The target is a putative bacterial DNA-binding protein of the Rrf2 family. Its binding site is largely helical, with nonpolar patches bordered by charged side chains.

Target sequence: MRLEITQRADLAVRALVVLHRAPTRLKSVDLAAALGTTAGFVPQVMGPLVREGWVRSVPGPTGGYEPVRDIDALNVLDVVEAVDGPTDSGRCVVADRPCAATEPCALHVAWGRARRELVTSLKTMSVGALAVTT

The starting design is a 72-residue minibinder that meets this site with two helices: SSASSYSREYLRELLKKTPRISRIFQEELEKLDRDDDGGGDDDDRQRRAFRRVLRILDKQMRRYRRKLDLLN

Here is the predicted structure of the unmutated complex.
Amino acid sequence: MRLEITQRADLAVRALVVLHRAPTRLKSVDLAAALGTTAGFVPQVMGPLVREGWVRSVPGPTGGYEPVRDIDALNVLDVVEAVDGPTDSGRCVVADRPCAATEPCALHVAWGRARRELVTSLKTMSVGALAVTT
Amino acid sequence: SSASSYSREYLRELLKKTPRISRIFQEELEKLDRDDDGGGDDDDRQRRAFRRVLRILDKQMRRYRRKLDLLN
Repeated sequence: MRLEITQRADLAVRALVVLHRAPTRLKSVDLAAALGTTAGFVPQVMGPLVREGWVRSVPGPTGGYEPVRDIDALNVLDVVEAVDGPTDSGRCVVADRPCAATEPCALHVAWGRARRELVTSLKTMSVGALAVTT
Repeated sequence: SSASSYSREYLRELLKKTPRISRIFQEELEKLDRDDDGGGDDDDRQRRAFRRVLRILDKQMRRYRRKLDLLN
């Protein structure tokens, strides 16, 4: 389980917001500039989003990245889990191994409470709403 | 600027929730400190894990606060 949003997940959420606002598709260099990252890292950020069908990668000199219809309903949790995997991995934070029901890690309850707070927050933030409020 | 790609609402929501999450772990660390009777390696491991989480959350909160300030 992860209580932080990784750099890659954070960039992915922001990339969807940027693309939602953009009048045209964006090349990797333009998206990198908007996100404050390198053009070489952009494919790593965008790959999961393309795989999920939320973003289209268009090849060629007029190409780039563009949102697929209906991304405004995506919430931040959907994006974070597509990039980083499920927030509840079943693994012990201390030992980095599965938490067995008979011998749970000492942090299990605290992680559960913390995860619930994070999940609730991320589910209420949609890409569409975030794109309007900048 | 990297701050320009952030939504103010995104940053405000994260800054609102992070202290609540930190409080959960602070409470558990306080319990461990109250029950510490010269505890073994497992107790030391747990305290280090809670402190590591708190440091991560604090660093994350500082980062998002700086980015929100740049938008204002």

Every structure and outcome here is a model's prediction, plausible but untested. Mutations are always in the binder, and each candidate is compared with its parent, the best design so far.

## Candidate 1: Y6R, E13F, K17M

Q: On the first helix, Y6 hydrogen-bonds to target D10 and lies against R14, while E13 touches target M125 and K17 touches S121. Do Y6R, E13F and K17M push predicted affinity up or down?

A: Up, making this the parent. The binder shifts, and R6 reaches target V17 and the like-charged R21. F13 covers target S121, L122 and M125, and M17 covers L118, S121 and L122. Nonpolar side chains probably suit this greasy stretch better than charges, though no mutation is isolated.

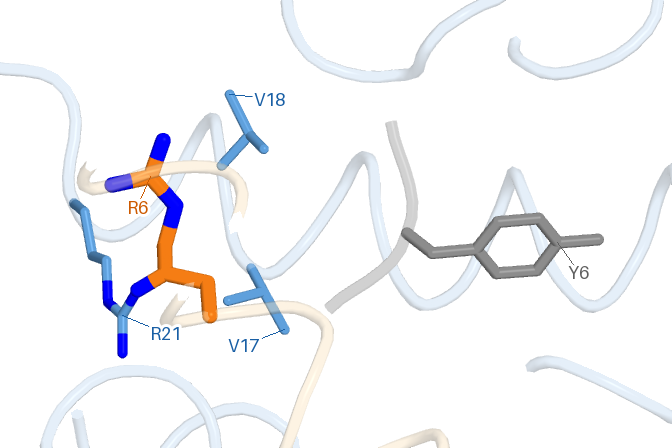
Y6R near target V17, V18 and R21, with the old binder overlaid on the new pose; the old side chain is gray, the new orange and the target blue. Throughout, dashed lines are the polar contacts of just the one model drawn; some don't hold up in repeat predictions, and the text doesn't count them.

## Candidate 2: F13L

Q: F13 spans target S121, L122 and M125. Is F13L likely to harm binding?

A: No, likely neutral, and the parent stays. Of those three, leucine keeps only M125, so the ring's extra reach seems dispensable.

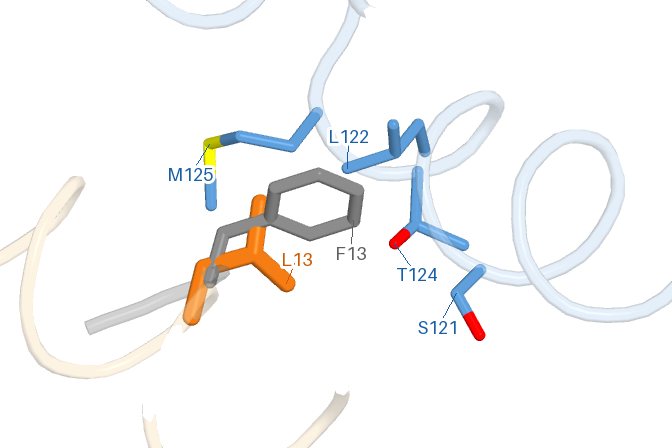
F13L beside target S121, L122 and M125.

## Candidate 3: Y10F

Q: Y10 rests against target D10, V13, R14 and L130. Does Y10F give better predicted affinity than the parent has?

A: Yes, and it is carried forward. F10 keeps those neighbors and adds target V76. Losing the hydroxyl probably lets the ring settle into nonpolar surroundings without burying a polar group.

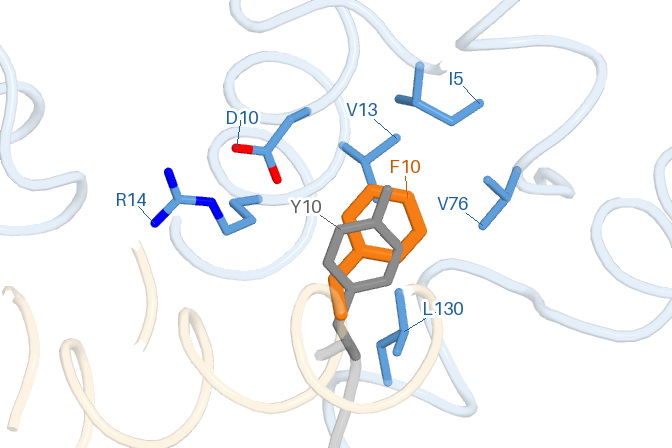
Y10F among target D10, V13, R14, V76 and L130.

## Candidate 4: L11R

Q: Binder L11 only grazes target D10. Is L11R predicted to bind better, worse or the same?

A: Worse. R11 forms a salt bridge with target D10 but sits near the positive R14, and hydrogen bonds to target S121 and E4 disappear elsewhere. Those costs may outweigh the bridge.

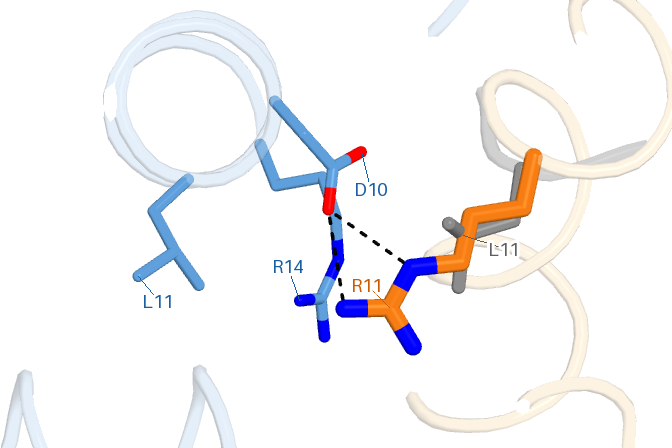
L11R near target D10 and R14.

## Candidate 5: I24N, R63K, Y64H

Q: I24 lies across target A110, R113, A114 and E117. On the second helix, R63 brushes target Q7, and Y64 hydrogen-bonds to the backbone of target I5. Do I24N, R63K and Y64H raise predicted binding?

A: They don't; they lower it sharply, and the model cannot place the binder reliably. Polar asparagine may be a poor cover for the two alanines, but the other mutations could contribute.

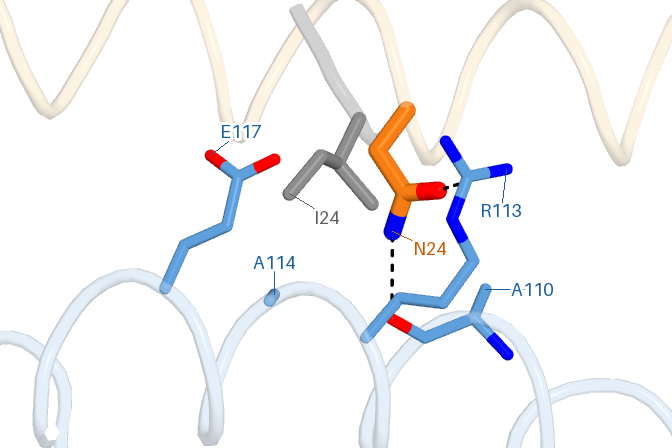
I24N with target A110, R113, A114 and E117.

## Candidate 6: F25L, E27Q, E28H

Q: F25 nestles among target L3, L107, A110, W111 and A114. E27 and E28 both form salt bridges with target R113, and E28 also touches A110. Would F25L, E27Q and E28H be a step backward?

A: Yes, predicted binding worsens greatly, with no dependable pose. Shrinking a hydrophobic anchor while removing both of these partners for R113 plausibly costs too much.

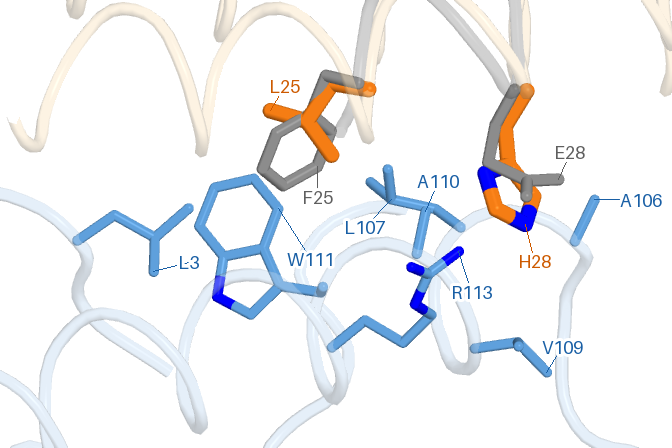
F25L and E28H near target L3, L107, A110, W111 and R113.

## Candidate 7: A3K, R6G, A49P

Q: A3 skims target V18 and A34, R6 leans on target R21, and A49 skims target L107. Which way do A3K, R6G and A49P move predicted affinity?

A: Neither way, it seems, so the parent stays. K3 and G6 make only glancing contact, while P49 meets target L107. These positions may be tolerant, or gains and losses may cancel.

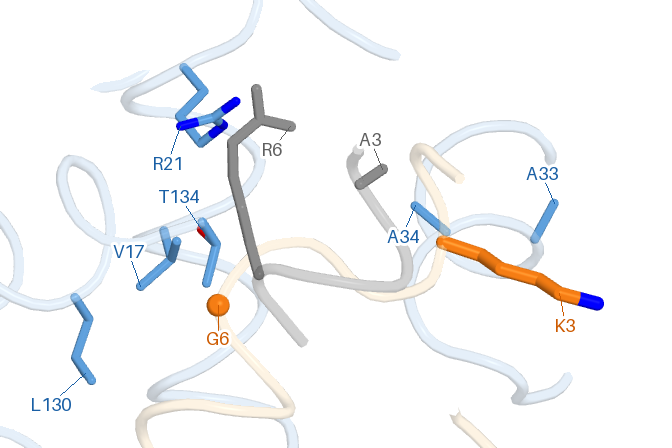
R6G and A3K near target V17, R21, A34 and L130.

## Candidate 8: A3Q, I24V, E28D, L57V

Q: I24 and E28 both contact target A110 and R113, while A3 has slight contact with target V18 and A34, and L57 with target L3. Are A3Q, I24V, E28D and L57V likely to be harmful?

A: Yes, likely harmful. Q3 reaches target A34 and V57 still grazes L3, but V24 and D28 both lose A110, and V24 also loses E117. D28 keeps its bridge to target R113, while E27's breaks. Shorter side chains may leave this helix less well covered.

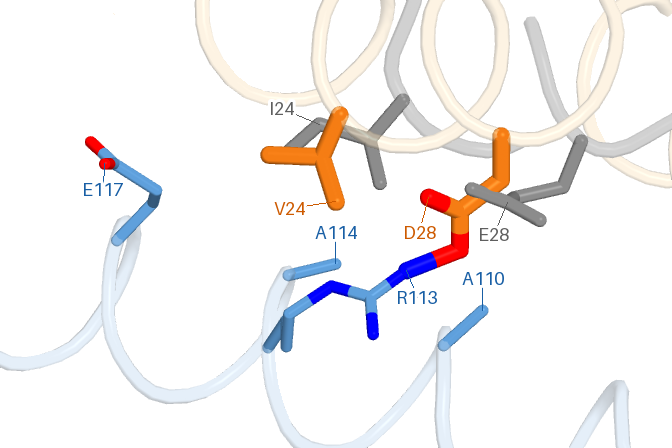
I24V and E28D facing target A110, R113, A114 and E117.

## Candidate 9: R20I, A49K, F50S, Y64R

Q: R20 pairs with target E117 and hydrogen-bonds to S121. A49 grazes target L107, F50 covers A106, L107 and A110, and Y64 bonds to the I5 backbone. Do R20I, A49K, F50S and Y64R improve predicted affinity?

A: No, it is far poorer, and no trustworthy pose emerges. Removing a salt bridge and a large nonpolar side chain could explain this, but their shares are unknown.

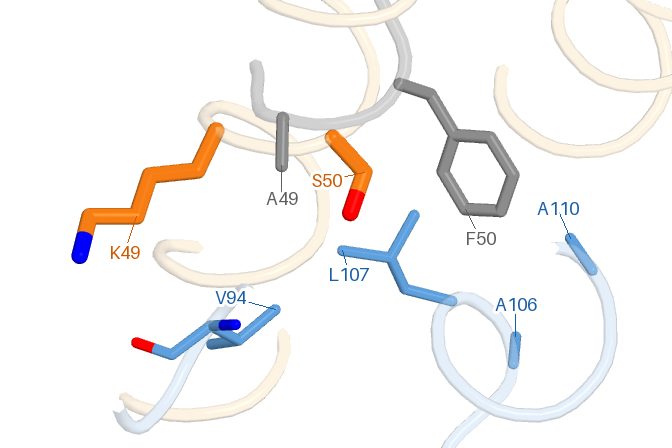
F50S and A49K, overlaid on the parent's pose, near target A106, L107 and A110.

## Candidate 10: L71D

Q: L71, at the binder's tail, just brushes target R14. Is L71D expected to bind better, worse or the same?

A: Worse. D71 finds no lasting partner, despite the nearby arginine. Distant contacts with target L130, S121 and E117 slip, for no evident reason.

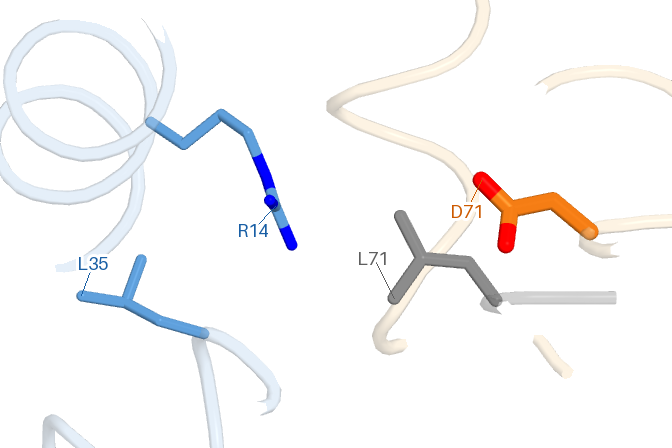
L71D near target R14 and L35.

## Candidate 11: F25L

Q: F25 sits among target L3, L107, A110, W111 and A114. Does F25L alone raise predicted binding?

A: It doesn't; it lowers it. L25 retains only the two alanines, suggesting that leucine is too small for this pocket. The fall is milder than in candidate 6, so the mutations at 27 and 28 probably mattered there.

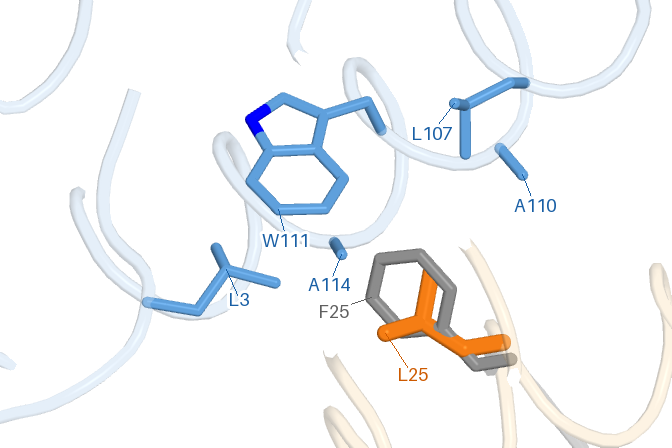
F25L among target L3, L107, A110, W111 and A114.

## Candidate 12: F10V

Q: F10 contacts target D10, V13, R14, V76 and L130. Would F10V be a step backward?

A: Yes, predicted binding worsens. V10 makes no persistent contact, the binder shifts, and F25 loses target L3 and A114. Valine is nonpolar but apparently too short to stand in for the ring.

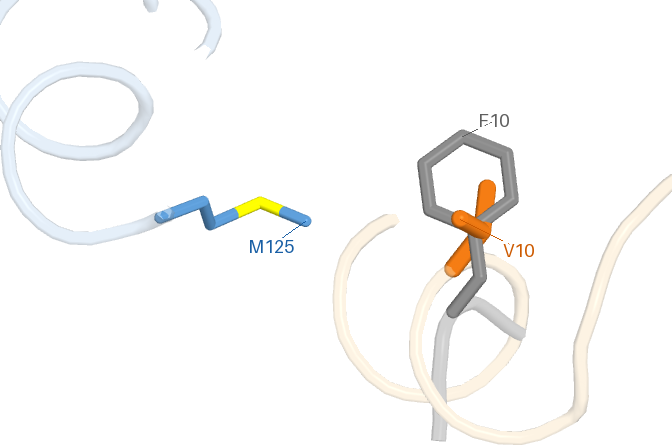
F10V near target M125, with the old binder overlaid on the new pose.

## Candidate 13: F25D

Q: F25 occupies the pocket lined by target L3, L107 and W111. Does F25D push predicted affinity up or down?

A: Far down, leaving the binder's placement uncertain. Aspartate is small and charged, so it probably both underfills the pocket and pays heavily for shedding water there.

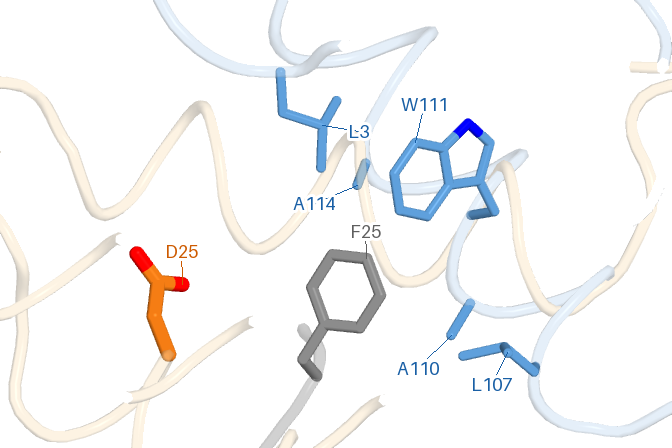
F25D, overlaid on the parent's pose, among target L3, L107, A110, W111 and A114.

## Candidate 14: S2A, L32I, Q46D, F50L

Q: S2 has no stable contact, L32 grazes target A106, and Q46 hydrogen-bonds to that residue's backbone. F50 covers target A106, L107 and A110. Are S2A, L32I, Q46D and F50L likely to hurt binding?

A: No, they are likely beneficial, and this becomes the parent. A2, I32 and D46 have no regular partners, and L50 keeps only target L107. R20 lies closer along target E117, but E28 loses its salt bridge. The contacts don't explain the gain.

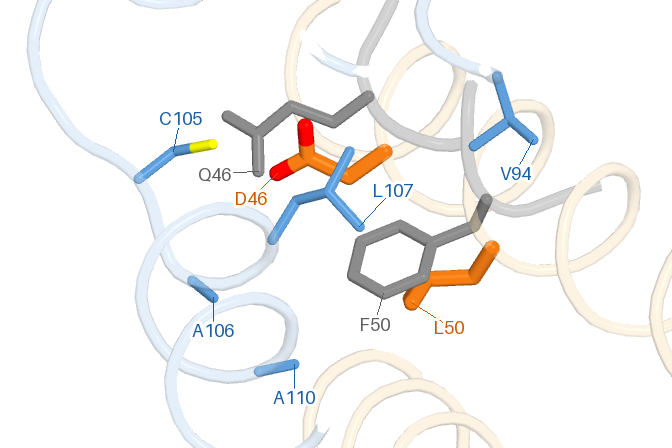
F50L and Q46D near target A106, L107 and A110.

## Candidate 15: D42R

Q: D42, on the second helix, has no lasting target contact. Does D42R give better predicted affinity?

A: No, about equal, and the parent stays. R42 has no partner either, which probably explains why reversing the charge matters little.

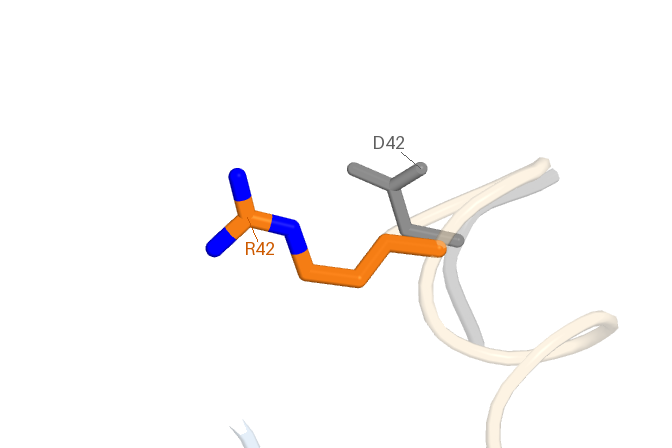
D42R, with no target residue close enough to draw.

## Candidate 16: S7R, R34A, L50F

Q: S7 hydrogen-bonds to target R14, R34 has no stable contact, and L50 touches target L107. With S7R, R34A and L50F, is predicted binding better, worse or the same?

A: Much worse. R7 bridges to target D10 beside the like-charged R14, F50 regains target A106 and A110, and A34 stays clear. Elsewhere, V53 loses target W111 and K67 loses its bridge to target D10. These mixed changes identify no single cause.

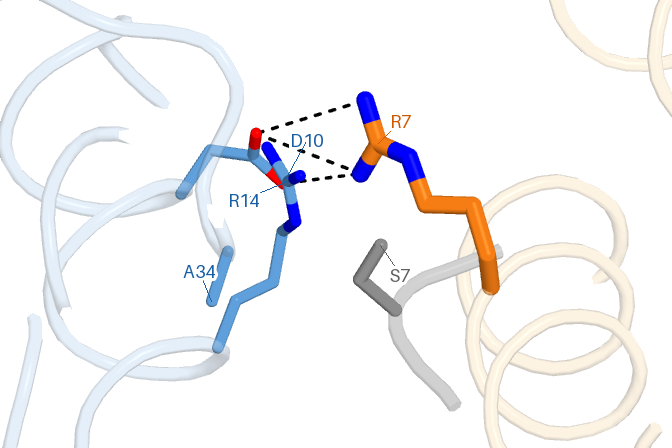
S7R near target D10, R14 and A34.

## Candidate 17: M17V, R20Y, Y64W

Q: M17 touches target L118 and S121, R20 bonds to target E117 and S121, and Y64 now only skims target I5. Do M17V, R20Y and Y64W raise predicted binding?

A: They don't; it drops steeply, and the model settles on no convincing pose. Valine lacks methionine's reach and tyrosine cannot form a salt bridge; either could matter, as could the bulkier W64.

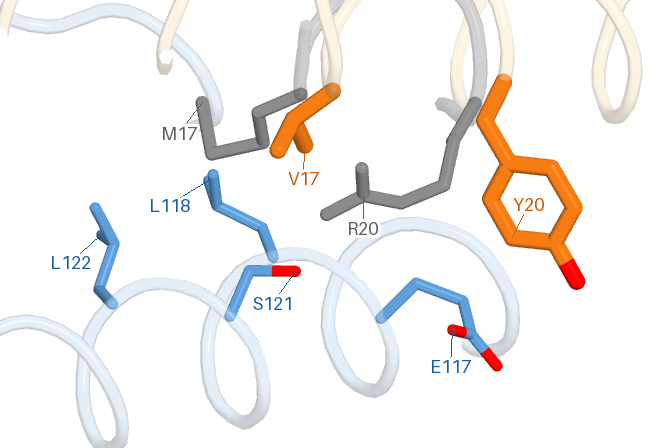
M17V and R20Y facing target E117, L118, S121 and L122.

## Candidate 18: S4G, F10L, Y64D

Q: S4 and Y64 lightly touch target A34 and I5, respectively, while F10 sits among target D10, V13, R14, V76 and L130. Would S4G, F10L and Y64D set the binder back?

A: Yes, predicted binding worsens greatly. The binder shifts, G4 grazes target R14, D64 has no steady partner, and L10 keeps only target D10. Losing the ring probably contributes, as it did with F10V, though it may not be the whole cause.

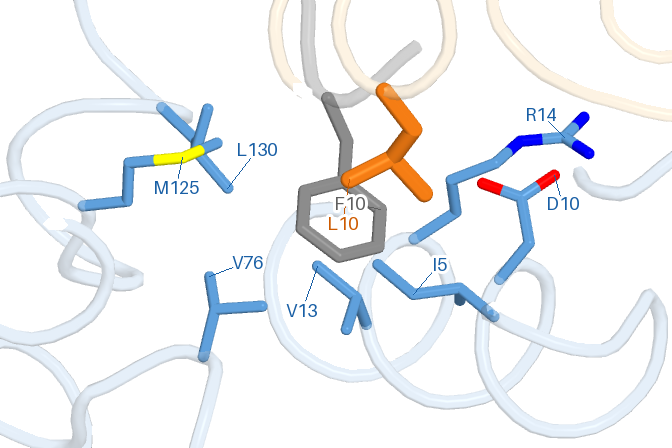
F10L near target D10, V13, R14, V76 and L130.

## Candidate 19: S7R, E9R, I56H

Q: S7 hydrogen-bonds to target R14, E9 brushes target L130 and T134, and I56 makes no consistent contact. Do S7R, E9R and I56H push predicted affinity up or down?

A: Up, and all three are kept. R7 bridges to target D10 and lies along R14 despite their shared charge. R9 rests on target L130, and H56 hydrogen-bonds to target E4. These contacts may all help, but S7R also appeared in candidate 16, so it cannot take the credit alone.

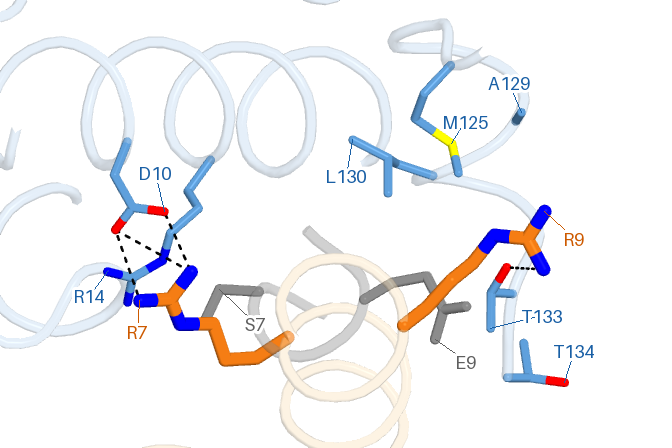
E9R and S7R near target D10, R14, L130 and T134.

## What this target wants

Candidate 19 is the best design overall, predicted to bind far better than the start: SAASSRRRRFLRFLLKMTPRISRIFQEELEKIDRDDDGGGDDDDRDRRALRRVLRHLDKQMRRYRRKLDLLN

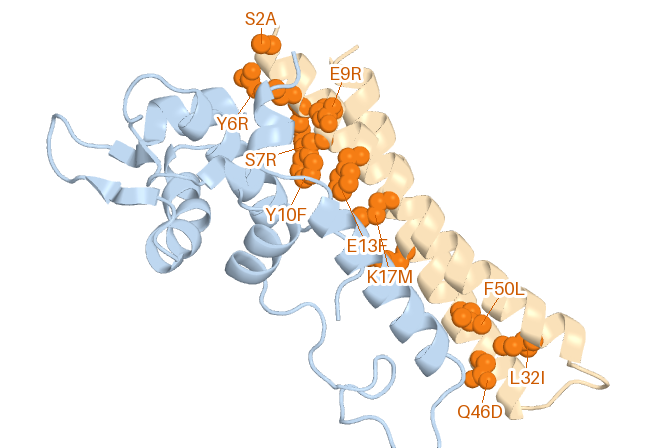
The final complex, with the target pale blue, the binder pale orange and side chains changed from the start as orange spheres.

The predictions favor two phenylalanine anchors on the binder's first helix: F10 against target V13, V76 and L130, and F25 against target L3, A110, W111 and A114. Between them, they favor nonpolar side chains at 13, 17, 21 and 24, with leucine about as good as phenylalanine at 13. On the second helix, L50 and V53 cover target L107 and W111.

Around this core, the best design pairs R7 with target D10, R20 with target E117, E27 with target R113, and H56 with target E4. None of these pairings was tested alone.

The predictions argue against smaller side chains at either anchor, and especially aspartate at 25. They also disfavor arginine at 11, despite its salt bridge, and aspartate at 71. Replacing R20, I24 or Y64 calls for caution: every such candidate fared worse, though always with other mutations present.